The target is SrrA, a transcriptional regulatory protein from the Terrabacteria group; the chain used here may be only one domain of it. The binder is a nanobody, and residues are numbered straight along each chain, not by an antibody scheme.

Target sequence: MTVTAAGQVVSLTVREFEILALLMSNPQKVFTRAQLYEEVWGEEFFGDDNTVNVHVSNLRSKLNRACGTEYIKTVWGIGFKMNEL

Starting nanobody: QVQLQESGGGLVQAGGSLRLSCAASGSTDTINIVGWYRQAPGKLRELVAAISSSGGTYYADSVKGRFTISRDNAKNTVYLQMNSLKAEDTAVYYCNALSLIDVKLYVYWGQGTQVTVSS

Predicted complex (target, then binder):
Amino acid sequence: MTVTAAGQVVSLTVREFEILALLMSNPQKVFTRAQLYEEVWGEEFFGDDNTVNVHVSNLRSKLNRACGTEYIKTVWGIGFKMNEL
Amino acid sequence: QVQLQESGGGLVQAGGSLRLSCAASGSTDTINIVGWYRQAPGKLRELVAAISSSGGTYYADSVKGRFTISRDNAKNTVYLQMNSLKAEDTAVYYCNALSLIDVKLYVYWGQGTQVTVSS
């Protein structure tokens, strides 16, 4: 029998939403933590702030629960992107 | 709201081809990503391919070079062209759409279409 057309809804914080929107708009681009911070928070990044990592971690958990897959890839030493594969 | 209707599944011999279709209706201009997932019995559902509204694509390693995802915006339809099919590709294939609106992520699933690859 058919699955209903009704969707699931995942509530995001404003920061999670803005990070995801930015990653989705350029899915092949690797964004550094500084780029994400400055685009999303609108402030200069000082290099010692773990804020982006925490928000990306929370966003990953929400996406994994909703879709069962890893949509965000960590590019170690550089930053984050949508999963390129 | 978005509705997804899959078609194009069926039985095919190994080495053959199928094209799956995912027709979207409703608020289709809000869709950011359309993906094809598959789930074989006793296995977790896995993302096979995805296409973004900007045209970027993703493929799982197991299907690279054999599967192609594409979009026809005039028909609001996303296709998965599956070539050189193998028995391991046997699964139910699901279309999935993600819409990111107003601090919410909307996740839509189709009903699934069976693909069976025989030796």
């Amino acid at each position: 029998m058919t699955v209903t057309a009704a969707g699931q809804v995942v509530s995001l914080t404003v920061r999670e939403f803005e990070i995801l929107a930015l990653l989705m708009s350029n899915p092949q681009k690797v964004f550094t933590r500084a780029q994400l911070y400055e685009e999303v928070w609108g402030e200069e990044f000082f290099g010692d702030d773990n804020t982006v990592n925490v928000h990306v971690s929370n966003l990953r958990s929400k996406l994994n629960r909703a879709c069962g897959t890893e949509y965000i890839k960590t590019v170690w030493g550089i930053g984050f992107k949508m999963n390129e594969l | 709201q978005v509705q997804l209707q899959e078609s194009g599944g069926g039985l095919v011999q190994a080495g053959g081809s199928l094209r799956l279709s995912c027709a979207a209706s409703g608020s289709t201009d809000t869709i950011n990503i359309v993906g094809w997932y598959r789930q074989a019995p006793g296995k977790l559902r896995e993302l096979v391919a995805a296409i973004s509204s900007s045209g970027g694509t993703y493929y799982a390693d197991s299907v690279k070079g054999r599967f192609t995802i594409s979009r026809d915006n005039a028909k609001n339809t996303v296709y998965l062209q599956m070539n050189s099919l193998k028995a391991e590709d046997t699964a139910v294939y699901y279309c999935n759409a993600l819409s990111l609106i107003d601090v919410k992520l909307y996740v839509y699933w189709g009903q699934g279409t069976q693909v069976t690859v025989s030796s």

Nothing described here has been made or tested in a laboratory: the structures and the effects on binding are all computed predictions.

## Design 1: V107S

The first swap was V107S, in CDR3, the longest of the nanobody's binding loops. In the starting design, V107 shared a backbone-to-backbone hydrogen bond with the target's Q8, and its side chain rested against the target's C67.

Predicted binding became much stronger, so S107 was carried forward into the working design.

The backbone bond to Q8 survived the change. The serine side chain added a hydrogen bond to the backbone of the target's A66 and sat against that residue. Elsewhere, the binder's Y37 gained a hydrogen bond to T69, and L105 now reached L63 and A66. A likely reason for the gain is that serine is small and polar, so it can satisfy a backbone group that valine's greasy side chain cannot.

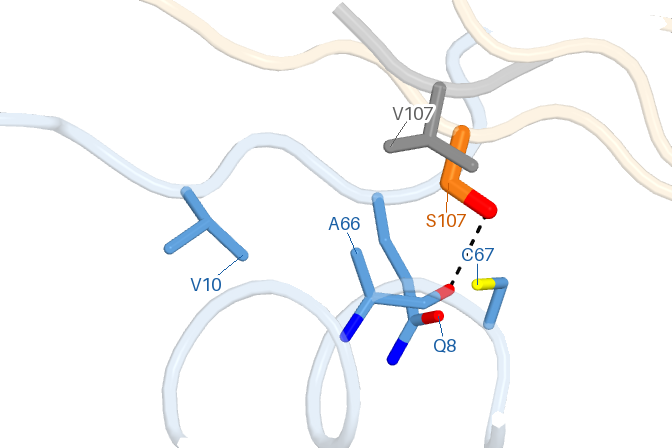
V107S in close-up, with the old side chain gray, the new one orange and the target's Q8, V10, A66 and C67 blue. Here and below, any dashes link polar atoms that lie close in one sampled model; the text goes by what most predictions agree on, which may be fewer bonds.

## Design 2: V103Y/L105I

Two more CDR3 positions changed together. V103 shared a backbone hydrogen bond with the target's L12 and touched V14 and F17. L105 was bonded through its backbone to the target's V10, with its side chain against L63 and A66.

The pair was predicted to be advantageous, and both swaps joined the working design.

Y103 kept the bond to L12 and still lay against V14 and F17. I105 kept its bond to V10 and added contact with L12, while the binder's A50 now met the target's Y71. Tyrosine offers a larger, aromatic surface to F17 than valine does, which may have helped, but the two swaps were not separated, so neither can be credited alone.

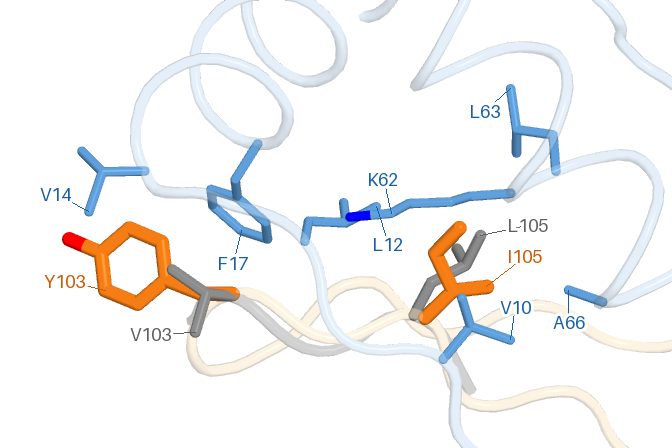
V103Y and L105I beside the target's V10, L12, V14, F17, K62, L63 and A66.

## Design 3: G56P/Y103R

Here G56P, in CDR2, was paired with Y103R. G56 had only slight contact with the target's E84 and L85. Y103 held its place by L12, V14 and F17.

The modelled interaction got weaker, and the working design stayed as it was.

P56 found new neighbors in the target's P27 and Q28, and R103 kept every contact that Y103 had made. The contact pattern therefore does not account for the loss. One possible inference is that arginine's positive charge is less at home beside V14 and F17 than tyrosine's ring, though the proline may have contributed too.

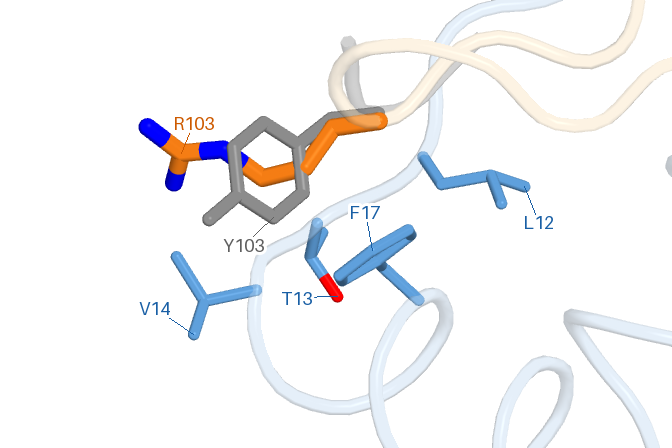
Y103R beside the target's L12, T13, V14 and F17.

## Design 4: K104S/S107V

This design put valine back at position 107 and also replaced its CDR3 neighbor, K104, with serine. K104 lay along the target's V9. S107 was bonded to Q8 through its backbone and to the backbone of A66 through its side chain.

The combination was predicted to be severely damaging, and neither swap was kept.

The model could not settle on a reliable placement for this variant, so there are no new contacts to compare. The return to valine removes the side chain able to bond with A66, which fits the large gain seen when serine first arrived. K104S could also have cost something, since serine is much shorter than lysine and offers V9 less to lean on.

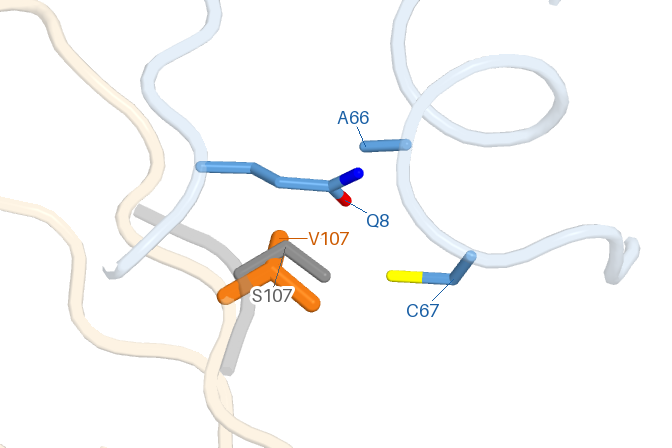
S107V beside the target's Q8, A66 and C67.

## Design 5: I105F/S107Y

Both swaps enlarged CDR3 side chains. I105 sat against the target's L12, L63 and A66, with its backbone bonded to V10. S107 made its bonds to Q8 and A66.

Predicted binding was far weaker, and the working design did not change.

Again no dependable pose emerged, so the lost contacts cannot be traced one by one. Tyrosine, like serine, carries a hydroxyl group, so polarity alone would not explain the result. Size is the more plausible problem, with two aromatic rings replacing much smaller side chains, but the design does not show which one mattered more.

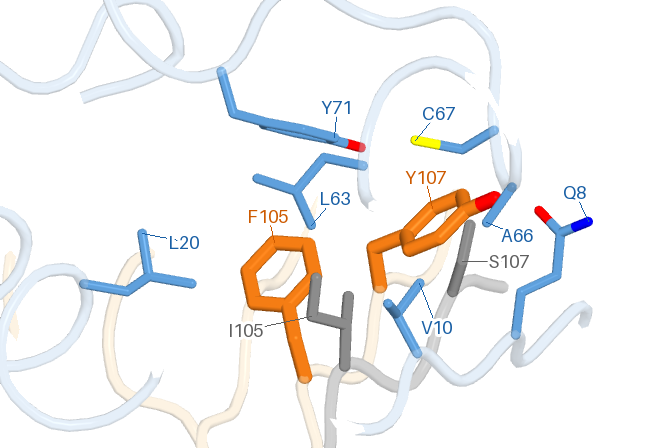
I105F and S107Y beside the target's Q8, V10, L20, L63, A66, C67 and Y71.

## Design 6: T57L/S107D

T57L, in CDR2, came with S107D. T57 made only marginal contact with the target's E84 and L85, whereas S107 was bonded to both Q8 and A66.

The pair was predicted to be very harmful, and the working design kept T57 and S107.

The model gave no trustworthy arrangement to inspect. Aspartate is only a little larger than serine but carries a negative charge, which is costly to bury if nothing offsets it. That is a reasonable suspicion, not a demonstrated cause, because T57L was present as well.

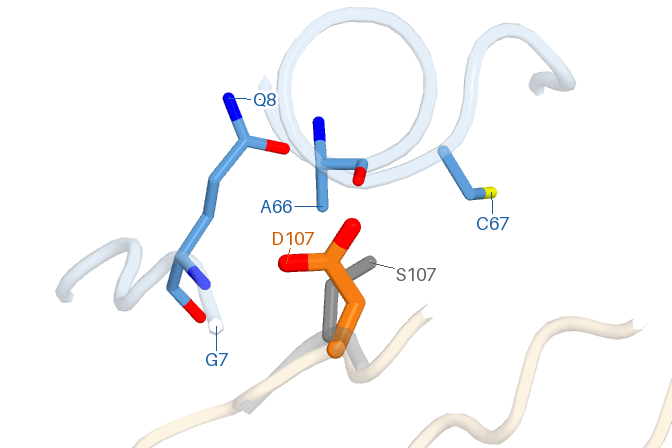
S107D laid onto the earlier design's pose, beside the target's G7, Q8, A66 and C67.

## Design 7: I105Y

This was a single swap. I105 still had its backbone bond to V10 and its side chain among the target's L12, L63 and A66.

On its own, the change greatly diminished predicted binding, and I105 stayed.

No convincing placement was found for the tyrosine variant. The likely reason is that isoleucine is compact and fully greasy, while tyrosine is larger and brings a polar hydroxyl into a mostly hydrophobic setting. Because nothing else changed, the predicted loss belongs to this position.

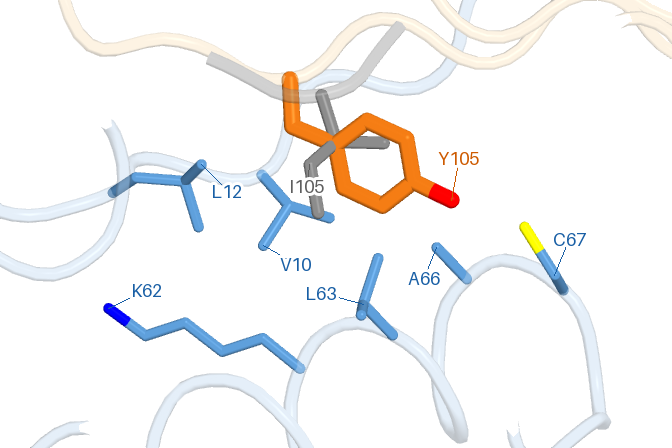
I105Y beside the target's V10, L12, K62, L63, A66 and C67.

## Design 8: Y106I/Y108R

Two tyrosines near the end of CDR3 were replaced. Y106 lay against the target's V9, and Y108 against G7.

This design was predicted to boost binding, and I106 and R108 entered the working design together.

I106 still covered V9. R108 had only light contact with A6 and G7, so it did not gain an obvious partner. I105 added contact with the target's K62, while A50 let go of Y71. These modest shifts do not explain the improvement well. Isoleucine does suit a greasy neighbor such as V9, but the benefit cannot be divided between the two swaps.

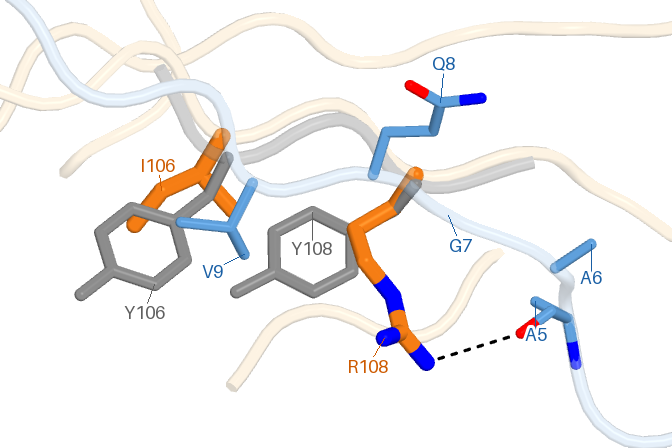
Y106I and Y108R beside the target's A5, A6, G7, Q8 and V9.

## Design 9: I51V/Y58S

Attention moved to CDR2. I51 was only just within reach of the target's L85, while Y58 packed against N83 and L85.

The modelled interaction got much weaker, and both original residues were retained.

The variant had no reliable pose, so its contacts are unknown. I51V is a small trim from one greasy side chain to another. Y58S is more drastic, removing a large ring that had covered N83 and L85, and that lost surface may be the main cost. The pairing leaves this unproven.

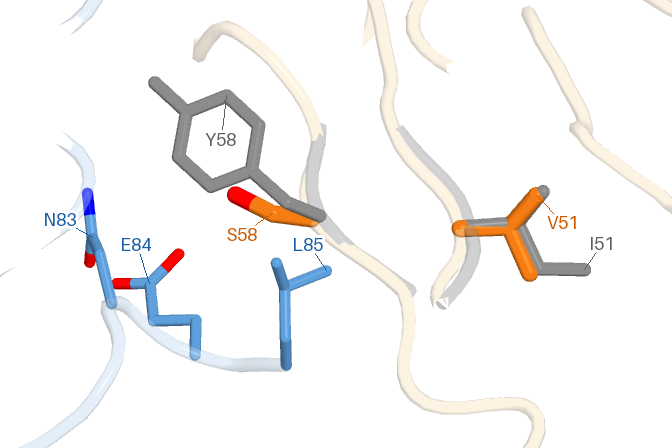
I51V and Y58S laid onto the earlier design's pose, beside the target's N83, E84 and L85.

## Design 10: I105F/R108Y

Phenylalanine was placed at 105 again, this time with tyrosine restored at 108. I105 now touched the target's L12, L20, K62, L63 and A66, and R108 lay lightly near A6 and G7.

Predicted binding dropped sharply, and the working design was unchanged.

Here the pose was readable, and it was surprising. F105 kept its backbone bond to V10 and touched even more of the target, adding V10's side and L59. Y108 packed more firmly on A6 and G7. The only listed loss was the binder's L98 moving off C67. More contact did not mean a better prediction, and the contacts do not say why; a strained fit around the bulkier ring is one possibility.

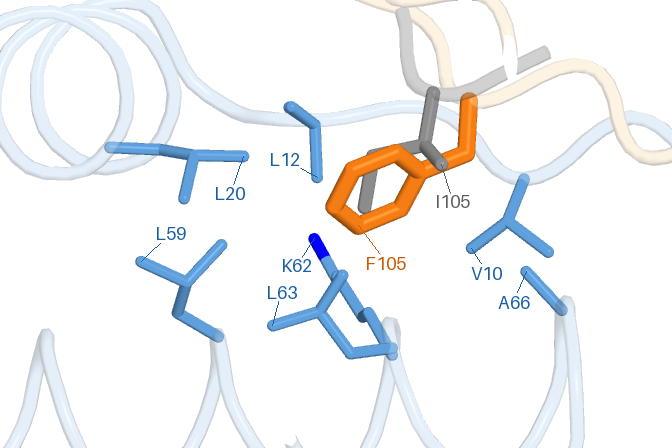
I105F beside the target's V10, L12, L20, L59, K62, L63 and A66.

## Design 11: Y103W

Y103 was swapped alone for another aromatic residue. It had been bonded to L12 through its backbone, with its ring against V14 and F17.

The change was predicted to be harmful, though not drastically so, and Y103 remained.

W103 kept the backbone bond and the contact with F17 but lost V14. Tryptophan is bulkier than tyrosine, so it may not fit as neatly between the same neighbors. Aromatic character alone is evidently not enough here.

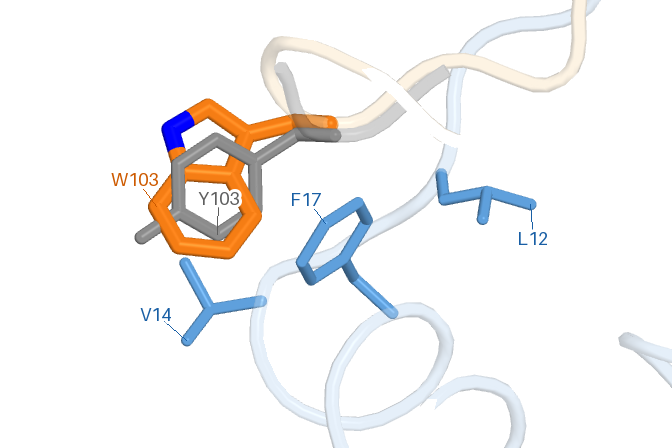
Y103W beside the target's L12, V14 and F17.

## Design 12: Y58N

This design tested position 58 by itself. Y58 still rested against the target's N83 and L85.

The swap was predicted to be tolerated, with binding about the same. With no clear gain, Y58 stayed in the working design.

N58 gave up that packing but formed a side-chain hydrogen bond to the backbone of N83. The binder's L47 also lost its contact with Y71. A plausible reading is a trade, with a polar bond making up for lost surface.

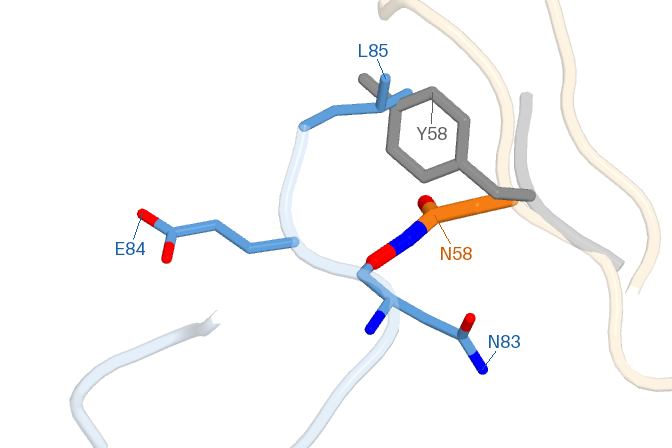
Y58N beside the target's N83, E84 and L85.

## Design 13: Y103E/I105L

Glutamate replaced Y103, and leucine returned at 105. Y103 touched V14 and F17, and I105 sat among L12, L20, K62, L63 and A66; both also held backbone bonds to the target.

Predicted binding was weaker, so neither swap was adopted.

L105 reproduced the contacts of I105, backbone bond included. E103 kept its bond to L12 and its contact with F17 but left V14. A negative charge is a poor match for these greasy neighbors, which makes the glutamate the likelier burden, although the pair was not split.

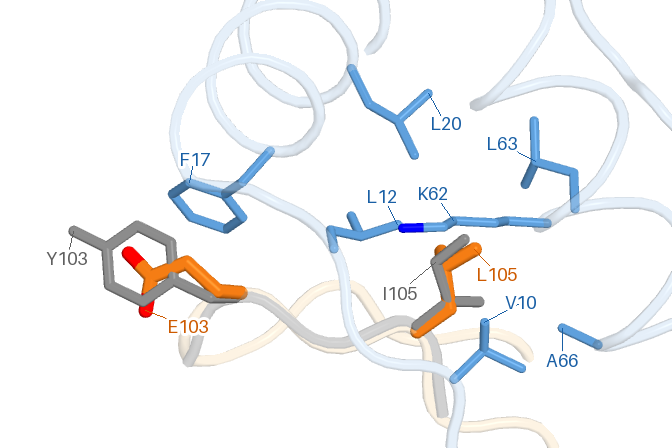
Y103E and I105L beside the target's V10, L12, F17, L20, K62, L63 and A66.

## Design 14: Y58K/I105L

The same I105L swap appeared with a different partner, Y58K. Y58 packed on N83 and L85, and I105 on L12, L20, K62, L63 and A66.

The pair was predicted to be helpful, and K58 and L105 were both carried forward.

K58 formed a salt bridge with the target's E84 and lay against L85. L105 kept its bond to V10 and most of its packing, though not L20. Around them, A50 regained Y71 and S52 reached L85, while I33 lost M24, L47 lost Y71 and L98 lost C67. The attraction between lysine and the oppositely charged E84 is the plainest candidate for the gain, but I105L may share in it.

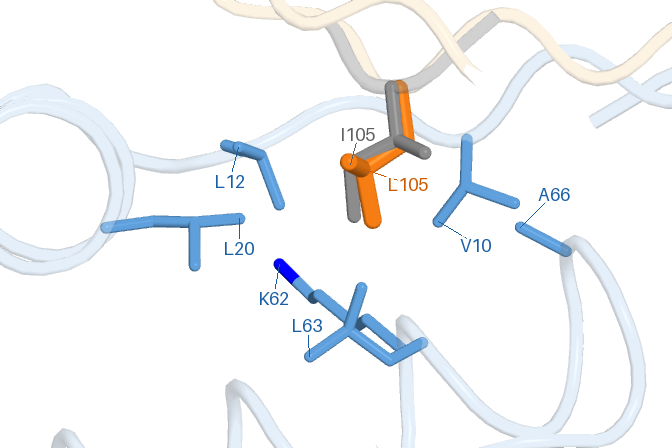
I105L beside the target's V10, L12, L20, K62, L63 and A66.

## Design 15: K104L/S107H

K104L and S107H came together. K104 lay on V9. S107 now bonded to Q8 through both backbone and side chain, and to the backbone of A66.

The combination was predicted to be highly damaging, and the working design held.

L104 covered V9 and added S11. H107 kept the backbone bond to Q8 and the bond to A66's backbone, but lost the side-chain bond to Q8. Nearby, K58 came away from L85, and L105 from K62 and A66. Histidine is larger than serine, so crowding may have disturbed its surroundings, though K104L could be involved.

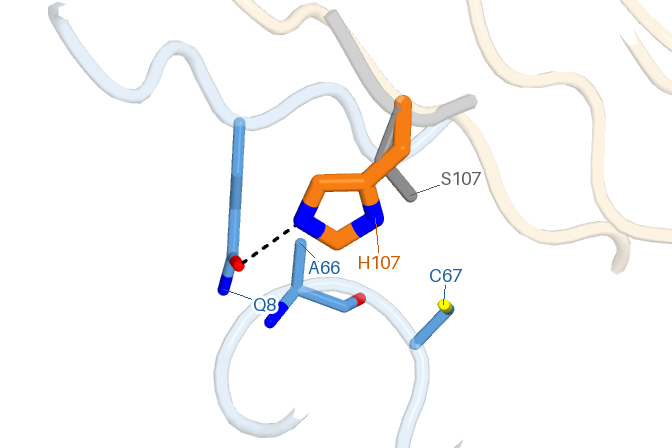
S107H beside the target's Q8, A66 and C67.

## Design 16: L98Y

L98, at the start of CDR3, was swapped alone for tyrosine. It had packed against the target's Y71.

Predicted binding fell steeply, and L98 was kept.

No dependable pose was produced, so the contacts cannot show what failed. Tyrosine is larger and more polar than leucine, and either property could be unwelcome here.

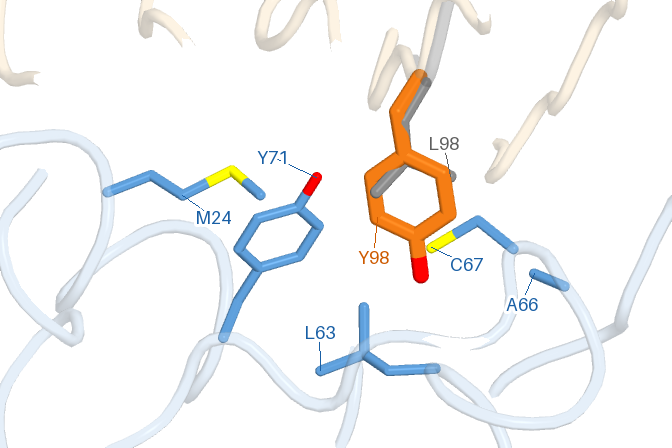
L98Y laid onto the earlier design's pose, beside the target's M24, L63, A66, C67 and Y71.

## What this target wants from a binder

The best design overall was the one carrying Y58K, V103Y, Y106I, V107S and Y108R relative to the start, with position 105 back to its original leucine. It was predicted to bind far better than the starting nanobody.

Final nanobody: QVQLQESGGGLVQAGGSLRLSCAASGSTDTINIVGWYRQAPGKLRELVAAISSSGGTKYADSVKGRFTISRDNAKNTVYLQMNSLKAEDTAVYYCNALSLIDYKLISRWGQGTQVTVSS

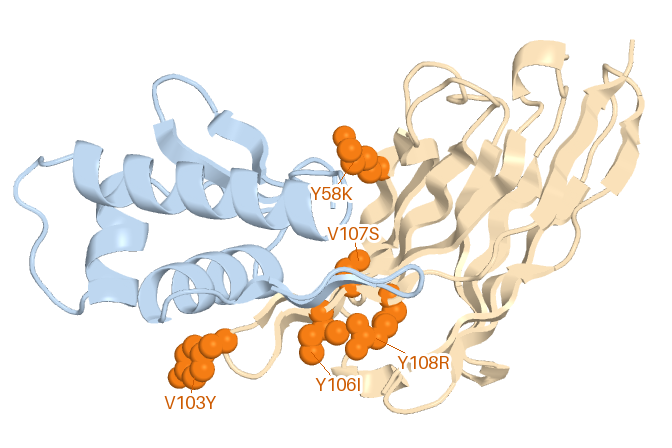
The whole final complex, with the target pale blue, the binder pale orange and the side chains that differ from the start shown as orange spheres.

The predictions favor a CDR3 that pairs its backbone with the target's strand, through positions 103, 105 and 107, while each side chain suits its own surroundings. Keeping those backbone bonds was not sufficient: several weaker designs kept them too.

Position 107 carries the clearest lesson. A small, polar serine was strongly favored over valine when tested alone, and it can bond with Q8 and the backbone of A66. Tyrosine, aspartate and histidine all appeared in much weaker designs, but always with a second swap, so their individual costs are uncertain.

Position 105 favors a compact, greasy side chain beside L12, L63 and A66. Leucine and isoleucine both appeared in good designs, and their order was never isolated. Tyrosine was strongly disfavored alone, and phenylalanine fared badly in both pairings. At 98, leucine was likewise much preferred to tyrosine.

Position 103 seems to favor tyrosine near V14 and F17. Tryptophan was worse by itself, and designs with arginine or glutamate were worse too, which argues for caution with charge there.

At the edge of the interface, position 58 is more forgiving: asparagine matched tyrosine, and lysine, able to pair with E84, came with a gain. Serine there accompanied a large loss. The benefit of I106 and R108 was seen only as a pair, and K104 was never tested alone, so keeping all three is the cautious choice. Above all, the predictions favor fit over bulk, since a larger side chain touching more of the target could still be much worse.